# A nanobody against the small-conductance mechanosensitive channel

The target was the small-conductance mechanosensitive channel from Alphaproteobacteria.

Target sequence: MIIPNGQAWGDVITNYSANPTRRVDFAFSIDYGDDIDKAMEVIRETLMADERVRPEPEIFMAVTAHGESSVDLTARVWVETGDYWAVYFAGLKNVKEAFDKNGISIPYPHRVNIAKKG

Starting nanobody, numbered sequentially rather than by an antibody scheme: QVQLQESGGGLVQPGGSLRLSCAASGSISNIVRMGWYRQDPGKGRELVALIYSSGRLYYAGSVKGRFTISRDNAKNTVYLEMSSLKPEDTAVYYCNALTLLETGYYRSFWGQGTQVTVSS

Modelled complex:
Amino acid sequence: MIIPNGQAWGDVITNYSANPTRRVDFAFSIDYGDDIDKAMEVIRETLMADERVRPEPEIFMAVTAHGESSVDLTARVWVETGDYWAVYFAGLKNVKEAFDKNGISIPYPHRVNIAKKG
Amino acid sequence: QVQLQESGGGLVQPGGSLRLSCAASGSISNIVRMGWYRQDPGKGRELVALIYSSGRLYYAGSVKGRFTISRDNAKNTVYLEMSSLKPEDTAVYYCNALTLLETGYYRSFWGQGTQVTVSS
Repeated sequence: MIIPNGQAWGDVITNYSANPTRRVDFAFSIDYGDDIDKAMEVIRETLMADERVRPEPEIFMAVTAHGESSVDLTARVWVETGDYWAVYFAGLKNVKEAFDKNGISIPYPHRVNIAKKG
Repeated sequence: QVQLQESGGGLVQPGGSLRLSCAASGSISNIVRMGWYRQDPGKGRELVALIYSSGRLYYAGSVKGRFTISRDNAKNTVYLEMSSLKPEDTAVYYCNALTLLETGYYRSFWGQGTQVTVSS
């Protein structure tokens, strides 16, 4: 798509911002000793409980990387465009709280080996 | 724990109407949403409609304009009014409730399913 100077800025930005939905990408890291399937289930149920998260398309989740002491997980959900930041920050908070209550350790900071299970 | 009891399924002709009911009991104070899914043999469950505790509604595109979800809070019951039914709506319909547990974890509970058959 070619953007003409001046007016196309507003039109193109408005078109992308006027899309009715927008994808929110989440990245979470967990300790290597944690149960990956349990962590993914906690993320899925926590994020999909937010009514601003569209039930369709279905949440995408995957393991995206392995560190020496951590596993990186991604989750992608769709929201109404105006809800993007509210859902992003709520998702970060709610998943952290759910991990804490389910005994899933979150590394501090990325690539820090936390040897406190136990 | 939440128990869901569905009713109202049956056989109906194309263009007809049915009303499904789902009564919730047990630990229902923490239900954050309820809704209906349906399943054809050999396939996964397809979302049909949701109602959130806030009152916000969601409908799948295939049923929008034909189905209406509603809630009676006094009876802890969710309804699906289905109209202009088509053979493609034939499926087992399952009620679902998503609850927030004391652990901070969300959990889904399902009913037993009720058969809806649309045929001439």

Every statement about binding is a prediction drawn from a modeled interface, so structures and outcomes alike were computed, not measured.

## The CDR loops around the target helix

After the mutation R33Y in CDR1, the binder showed a predicted gain in affinity over the starting design. The arginine had formed a hydrogen bond to the backbone of target M48, whereas the tyrosine only grazed that residue. However, binder V32 now rested against target A49, and binder L98 against target M48. Closer nonpolar contact with this helix probably outweighed the lost bond. The variant became the template, the best design so far and the basis for the next step.

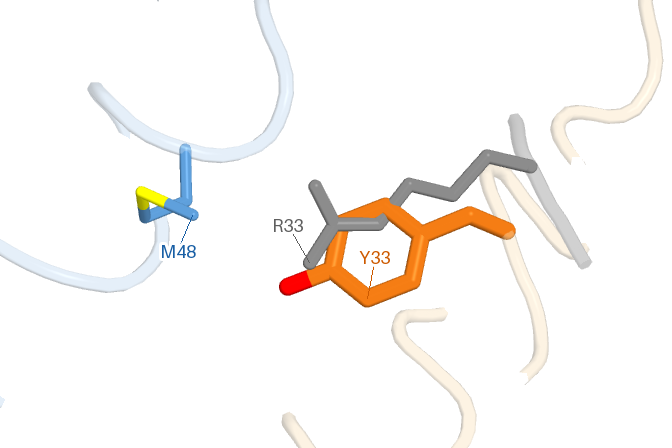
R33Y beside target M48, with the old side chain in gray, the new one in orange and the target in blue. Here and below, any dashes link polar atoms that lie close in one sampled model; a bond that most other predictions lack is treated as absent in the text.

When Y106P and R107K were modeled together in CDR3, the stability of the complex was essentially unaffected. Proline kept the tyrosine's contacts with target E45 and A49 and added T46, while lysine, like arginine, only brushed target E45. Binder R56 also gained a salt bridge to target E51, and binder Y105 met target A98. These extra contacts brought no evident benefit, and the template was kept.

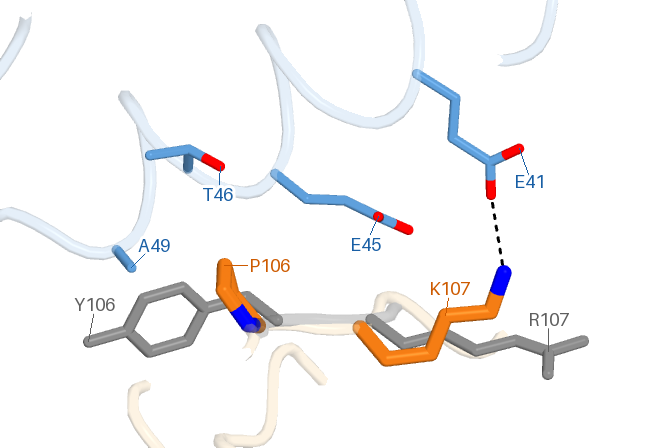
Y106P and R107K with target E41, E45, T46 and A49.

The next step, Y52H in CDR2, was a large predicted regression from the template. The tyrosine had lain against target E51, in the loop following the helix; with histidine, the binder could not be placed reliably. The smaller, more polar ring may have covered this surface too poorly, and the mutation was dropped.

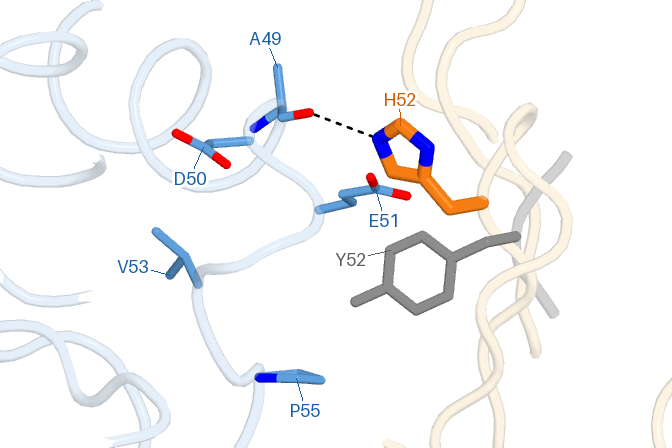
Y52H with target A49, D50, E51, V53 and P55.

Applied to the template, L98W in CDR3 strongly disfavored predicted binding. The leucine had fitted against target E45, M48 and A49, and the tryptophan variant yielded no dependable model of the complex. An indole was probably too bulky for a position so close to the helix, and leucine stayed.

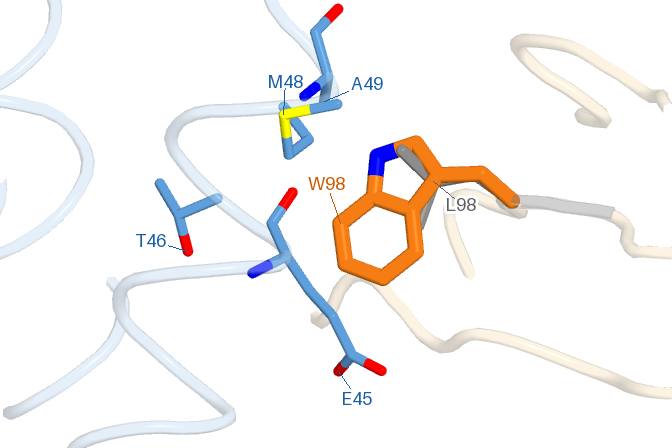
L98W, laid onto the earlier design's pose, with target E45, T46, M48 and A49.

After Y106L and R107K in CDR3, the binder showed a loss in computed affinity. Leucine preserved the contacts with target E45 and A49, and lysine remained at the fringe of E45, but the binder shifted and its L98 lost contact with target M48. Because R107K had been tolerated alongside proline, the difference pointed to position 106, although the local contacts did not explain why leucine fared worse. Neither mutation was retained.

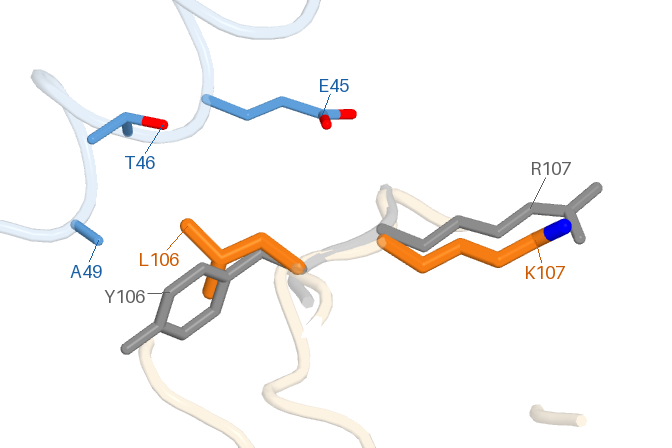
Y106L and R107K with target E45, T46 and A49, the old binder laid onto the new pose.

When Y33R in CDR1 and Y105L in CDR3 were modeled together, the complex was destabilized. The restored arginine recovered its hydrogen bond to the backbone of target M48, and the leucine kept the tyrosine's contact with target N102 while adding V42. Meanwhile, binder V32 parted from target A49, and binder L98 from target E45 and M48. This resembled the first step in reverse and cast suspicion on the arginine, though the pair alone could not settle the matter. The template stood.

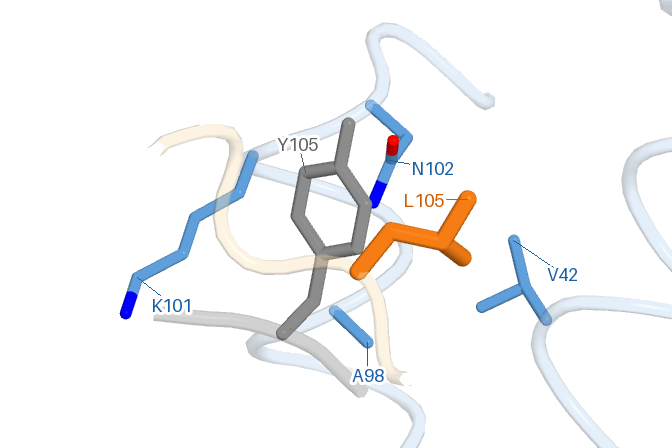
Y105L with target V42, A98, K101 and N102.

## CDR2 and the target loop

The step R56S, in CDR2, brought no appreciable predicted change from the template. Arginine had donated a hydrogen bond to the backbone of target E51, which serine scarcely reached. Contacts also lapsed between binder framework residue L47 and target E56, and between binder L98 and target M48. The arginine's bond thus appeared dispensable, but serine offered no advantage and was not adopted.

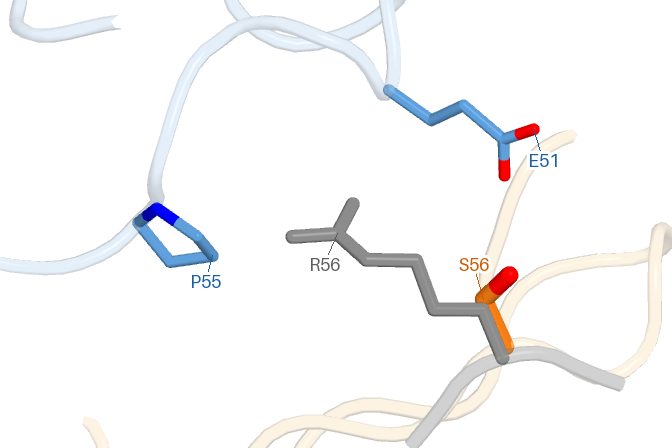
R56S with target E51 and P55.

Applied to the template, S54T in CDR2 was about neutral for predicted binding. Both side chains hydrogen-bonded to target E51, and threonine also leaned against it. The shared hydroxyl was presumably the useful feature, with the extra methyl group adding little. Serine remained.

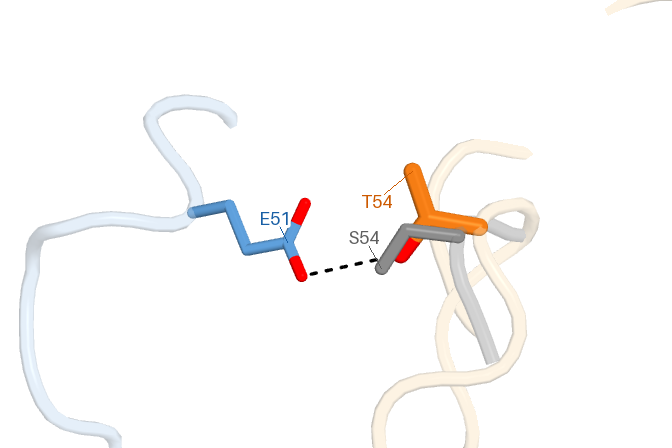
S54T beside target E51.

After Y58K in CDR2, the binder showed a large loss in predicted affinity. The tyrosine had covered target P55 and E56, and no trustworthy arrangement emerged with lysine. A positive charge might seem suited to an acidic loop, but aromatic rings associate well with proline, and a flexible lysine probably could not supply that flat surface. The mutation was discarded.

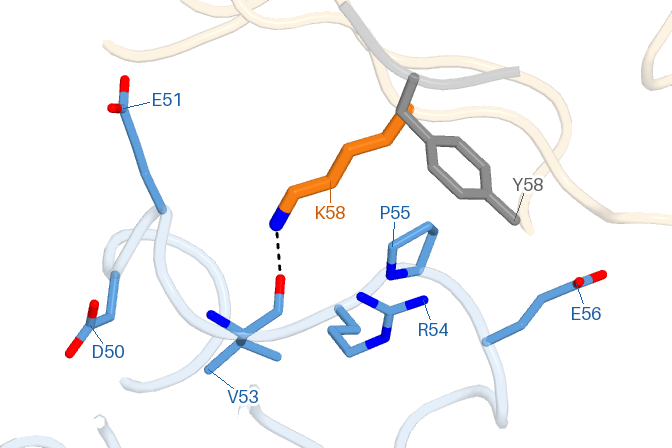
Y58K with target D50, E51, V53, R54, P55 and E56.

When V32I in CDR1 and R56H in CDR2 were modeled together, the complex was greatly stabilized. Isoleucine sat against target A49 as valine had, while histidine lay against target E51 in place of the arginine's backbone hydrogen bond. Around them, binder Y33 settled onto target M48, and binder Y52 and Y58 formed hydrogen bonds to the backbones of target M48 and E51, respectively. The benefit plausibly came from this better seating of the tyrosines, though neither mutation could be credited alone. Both entered the template.

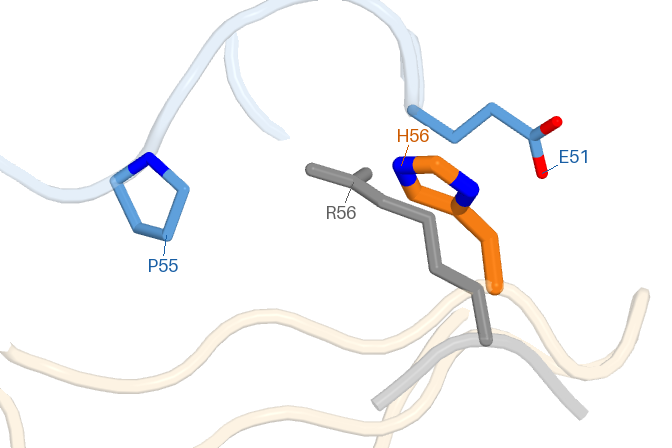
R56H with target E51 and P55.

The pairing of Y58A in CDR2 with G104D in CDR3 was a large computed regression from this new template. Alanine still touched target P55 but gave up the backbone hydrogen bond to E51 and the contacts with E51 and R54. Binder L50 also lost target P55. Aspartate, like glycine, hardly reached target K101. A new contact between binder Y52 and target A49, and a hydrogen bond from binder S108 to target E45, did not compensate. Loss of the ring was the likelier cause, given Y58K, but a cost of replacing glycine could not be excluded. The pair was set aside.

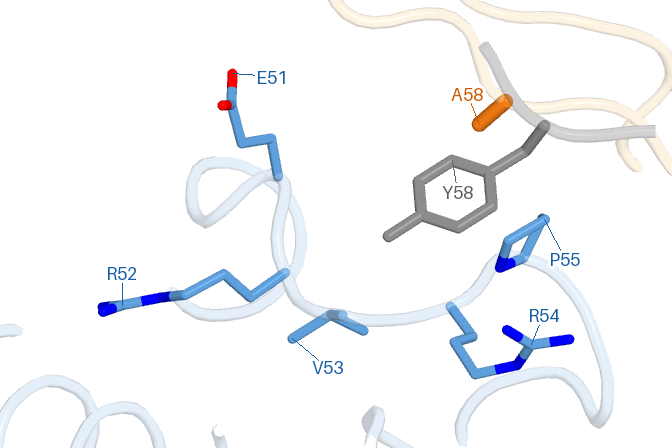
Y58A with target E51, R52, V53, R54 and P55.

Applied to the template, Y52N in CDR2 strongly disfavored modeled binding. The tyrosine had both bonded to the backbone of target M48 and rested on E51, and the asparagine variant had no well-defined placement. As with histidine, a shorter polar side chain apparently could not replace the reach and surface of the phenol ring. Tyrosine was retained.

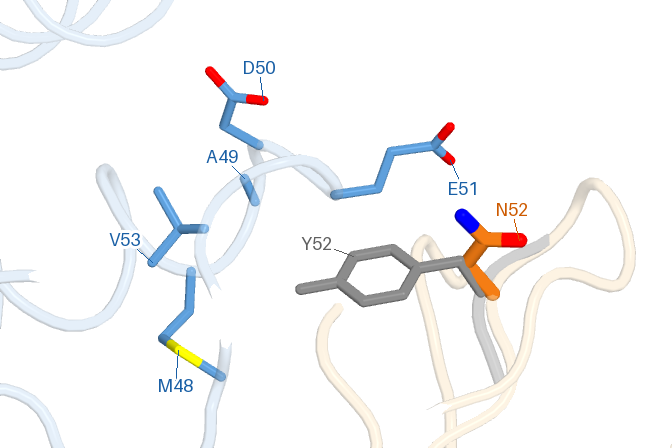
Y52N, laid onto the earlier design's pose, with target M48, A49, D50, E51 and V53.

## The CDR3 tip and the CDR2 hydroxyls

After Y105L alone in CDR3, the binder showed a gain in predicted affinity. Tyrosine had lain against target K101 and hydrogen-bonded to its backbone; leucine surrendered that bond but contacted both target K101 and N102. A compact aliphatic group may have fitted this second helix more comfortably. The result also supported blaming Y33R for the earlier paired loss, although the template had changed since then. Y105L was carried forward.

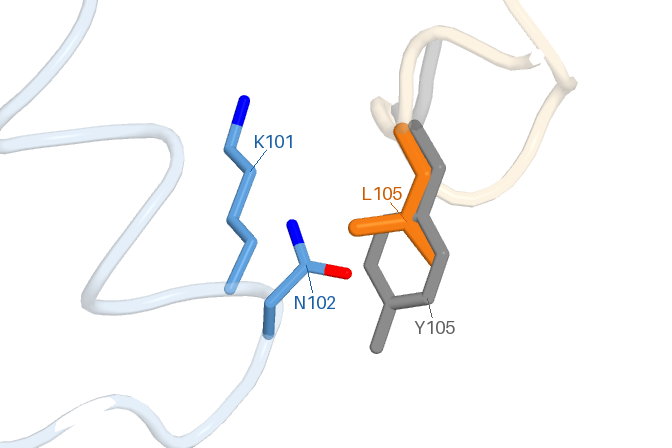
Y105L with target K101 and N102.

When S54Y in CDR2 and G104M in CDR3 were modeled together, the complex was severely destabilized. Serine had hydrogen-bonded to target E51, glycine had just skimmed target K101, and the variant could not be positioned with any certainty. Tyrosine may have crowded a site that accepted serine and threonine, or methionine may have strained a turn that needed glycine. The effects were not separated, and both mutations were dropped.

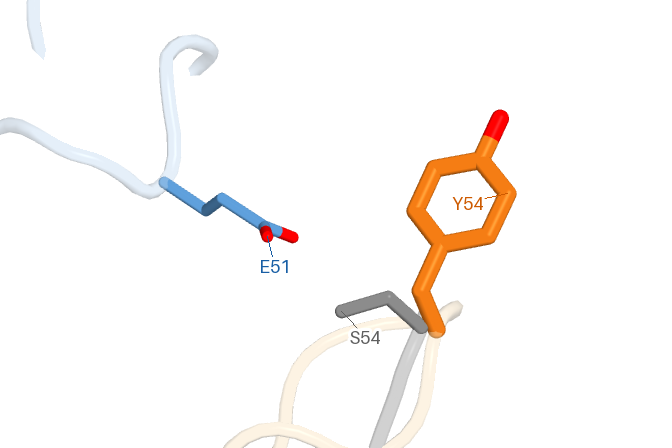
S54Y, laid onto the earlier design's pose, beside target E51.

The step combining Y106E and R107Y in CDR3 was a steep predicted regression. Binder Y106 had spanned target E45, T46 and A49, while binder R107 made only glancing contact with E45. No reliable complex remained to inspect. Glutamate would have brought a negative charge near target E45 while removing nonpolar surface, a plausible penalty, though the new tyrosine might have contributed. The template was unchanged.

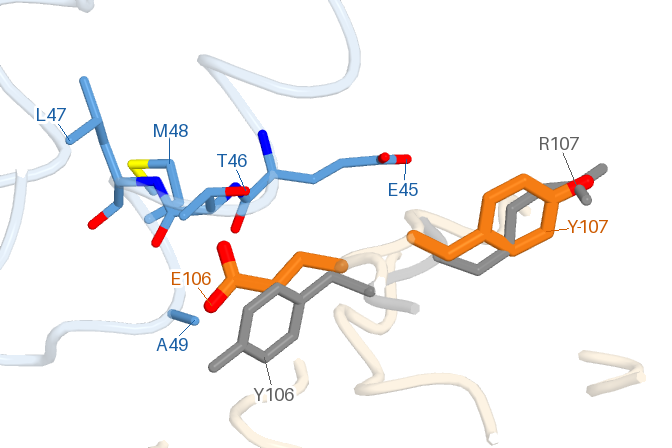
Y106E and R107Y, laid onto the earlier design's pose, with target residues E45 through A49.

Applied together to the template, Y52H and Y58M in CDR2 heavily disfavored predicted binding. The two tyrosines had bonded to the backbones of target M48 and E51 and between them covered target E51, R54 and P55. Without them, the binder found no convincing orientation. Their shares of the loss were unresolved, but the outcome agreed with every earlier replacement at either position, and both tyrosines stayed.

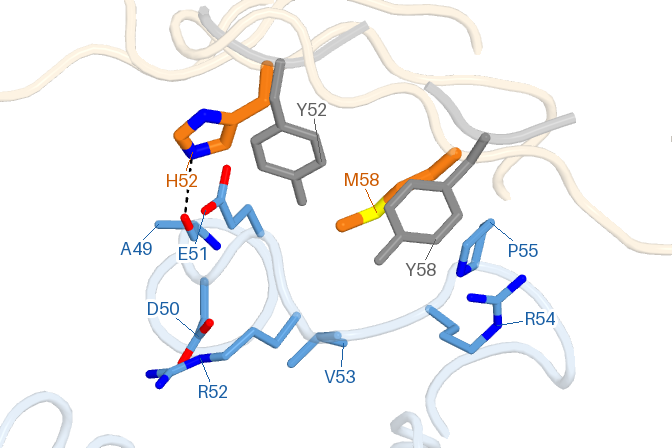
Y52H and Y58M with target residues A49 through P55.

After R107E in CDR3, the binder showed approximate parity with the template in predicted affinity. Glutamate, like arginine, lay at the very margin of target E45. Tolerance of a charge reversal suggested that this side chain formed no important ion pair with the target. The mutation was not taken up.

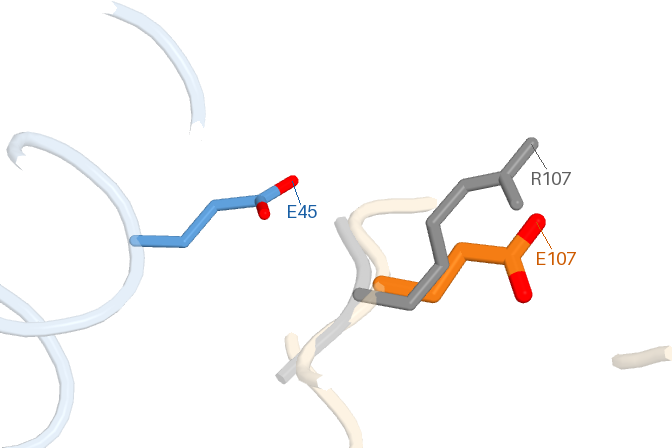
R107E beside target E45.

## The interface as a whole

The best design of the series was the template carrying V32I, R33Y, R56H and Y105L. It was predicted to bind far better than the starting nanobody, and its interface was modeled with confidence.

Final sequence: QVQLQESGGGLVQPGGSLRLSCAASGSISNIIYMGWYRQDPGKGRELVALIYSSGHLYYAGSVKGRFTISRDNAKNTVYLEMSSLKPEDTAVYYCNALTLLETGLYRSFWGQGTQVTVSS

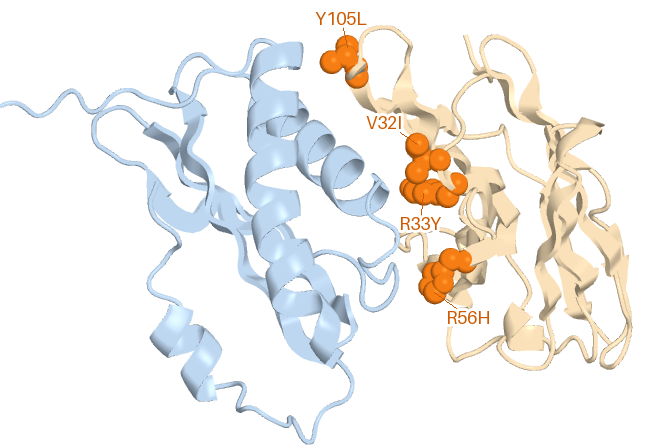
The whole final complex, with the target in pale blue, the binder in pale orange and the side chains that differ from the start as orange spheres.

In CDR2, the predictions favored tyrosines at binder positions 52 and 58, each combining ring contact with the target loop and a hydrogen bond to the target backbone. Every variant that replaced either fared far worse. A small hydroxyl side chain at binder position 54 suited target E51. In support, binder L47 and L50 lay against target P55, and the backbone of binder G61 bonded to target E56.

Along the target helix from E45 to A49, the models favored close, largely nonpolar contact: tyrosine over arginine at binder position 33, and leucine over tryptophan at 98. Binder Y106 covered the same helix, with proline tolerated there alongside R107K, and the backbone of binder S108 bonded to target E45. Binder I32 and H56 were favored as a pair. Against target K101 and N102, leucine was preferred to tyrosine at binder position 105, while position 107 accepted either charge.

The predictions argued against removing the CDR2 tyrosines or enlarging binder position 98. On the weaker evidence of paired mutations, they also discouraged bulk at binder position 54, replacement of G104, and leucine or glutamate at 106. Despite its many acidic residues, this surface appeared to reward well-seated rings and fitted aliphatic groups more than positive charge.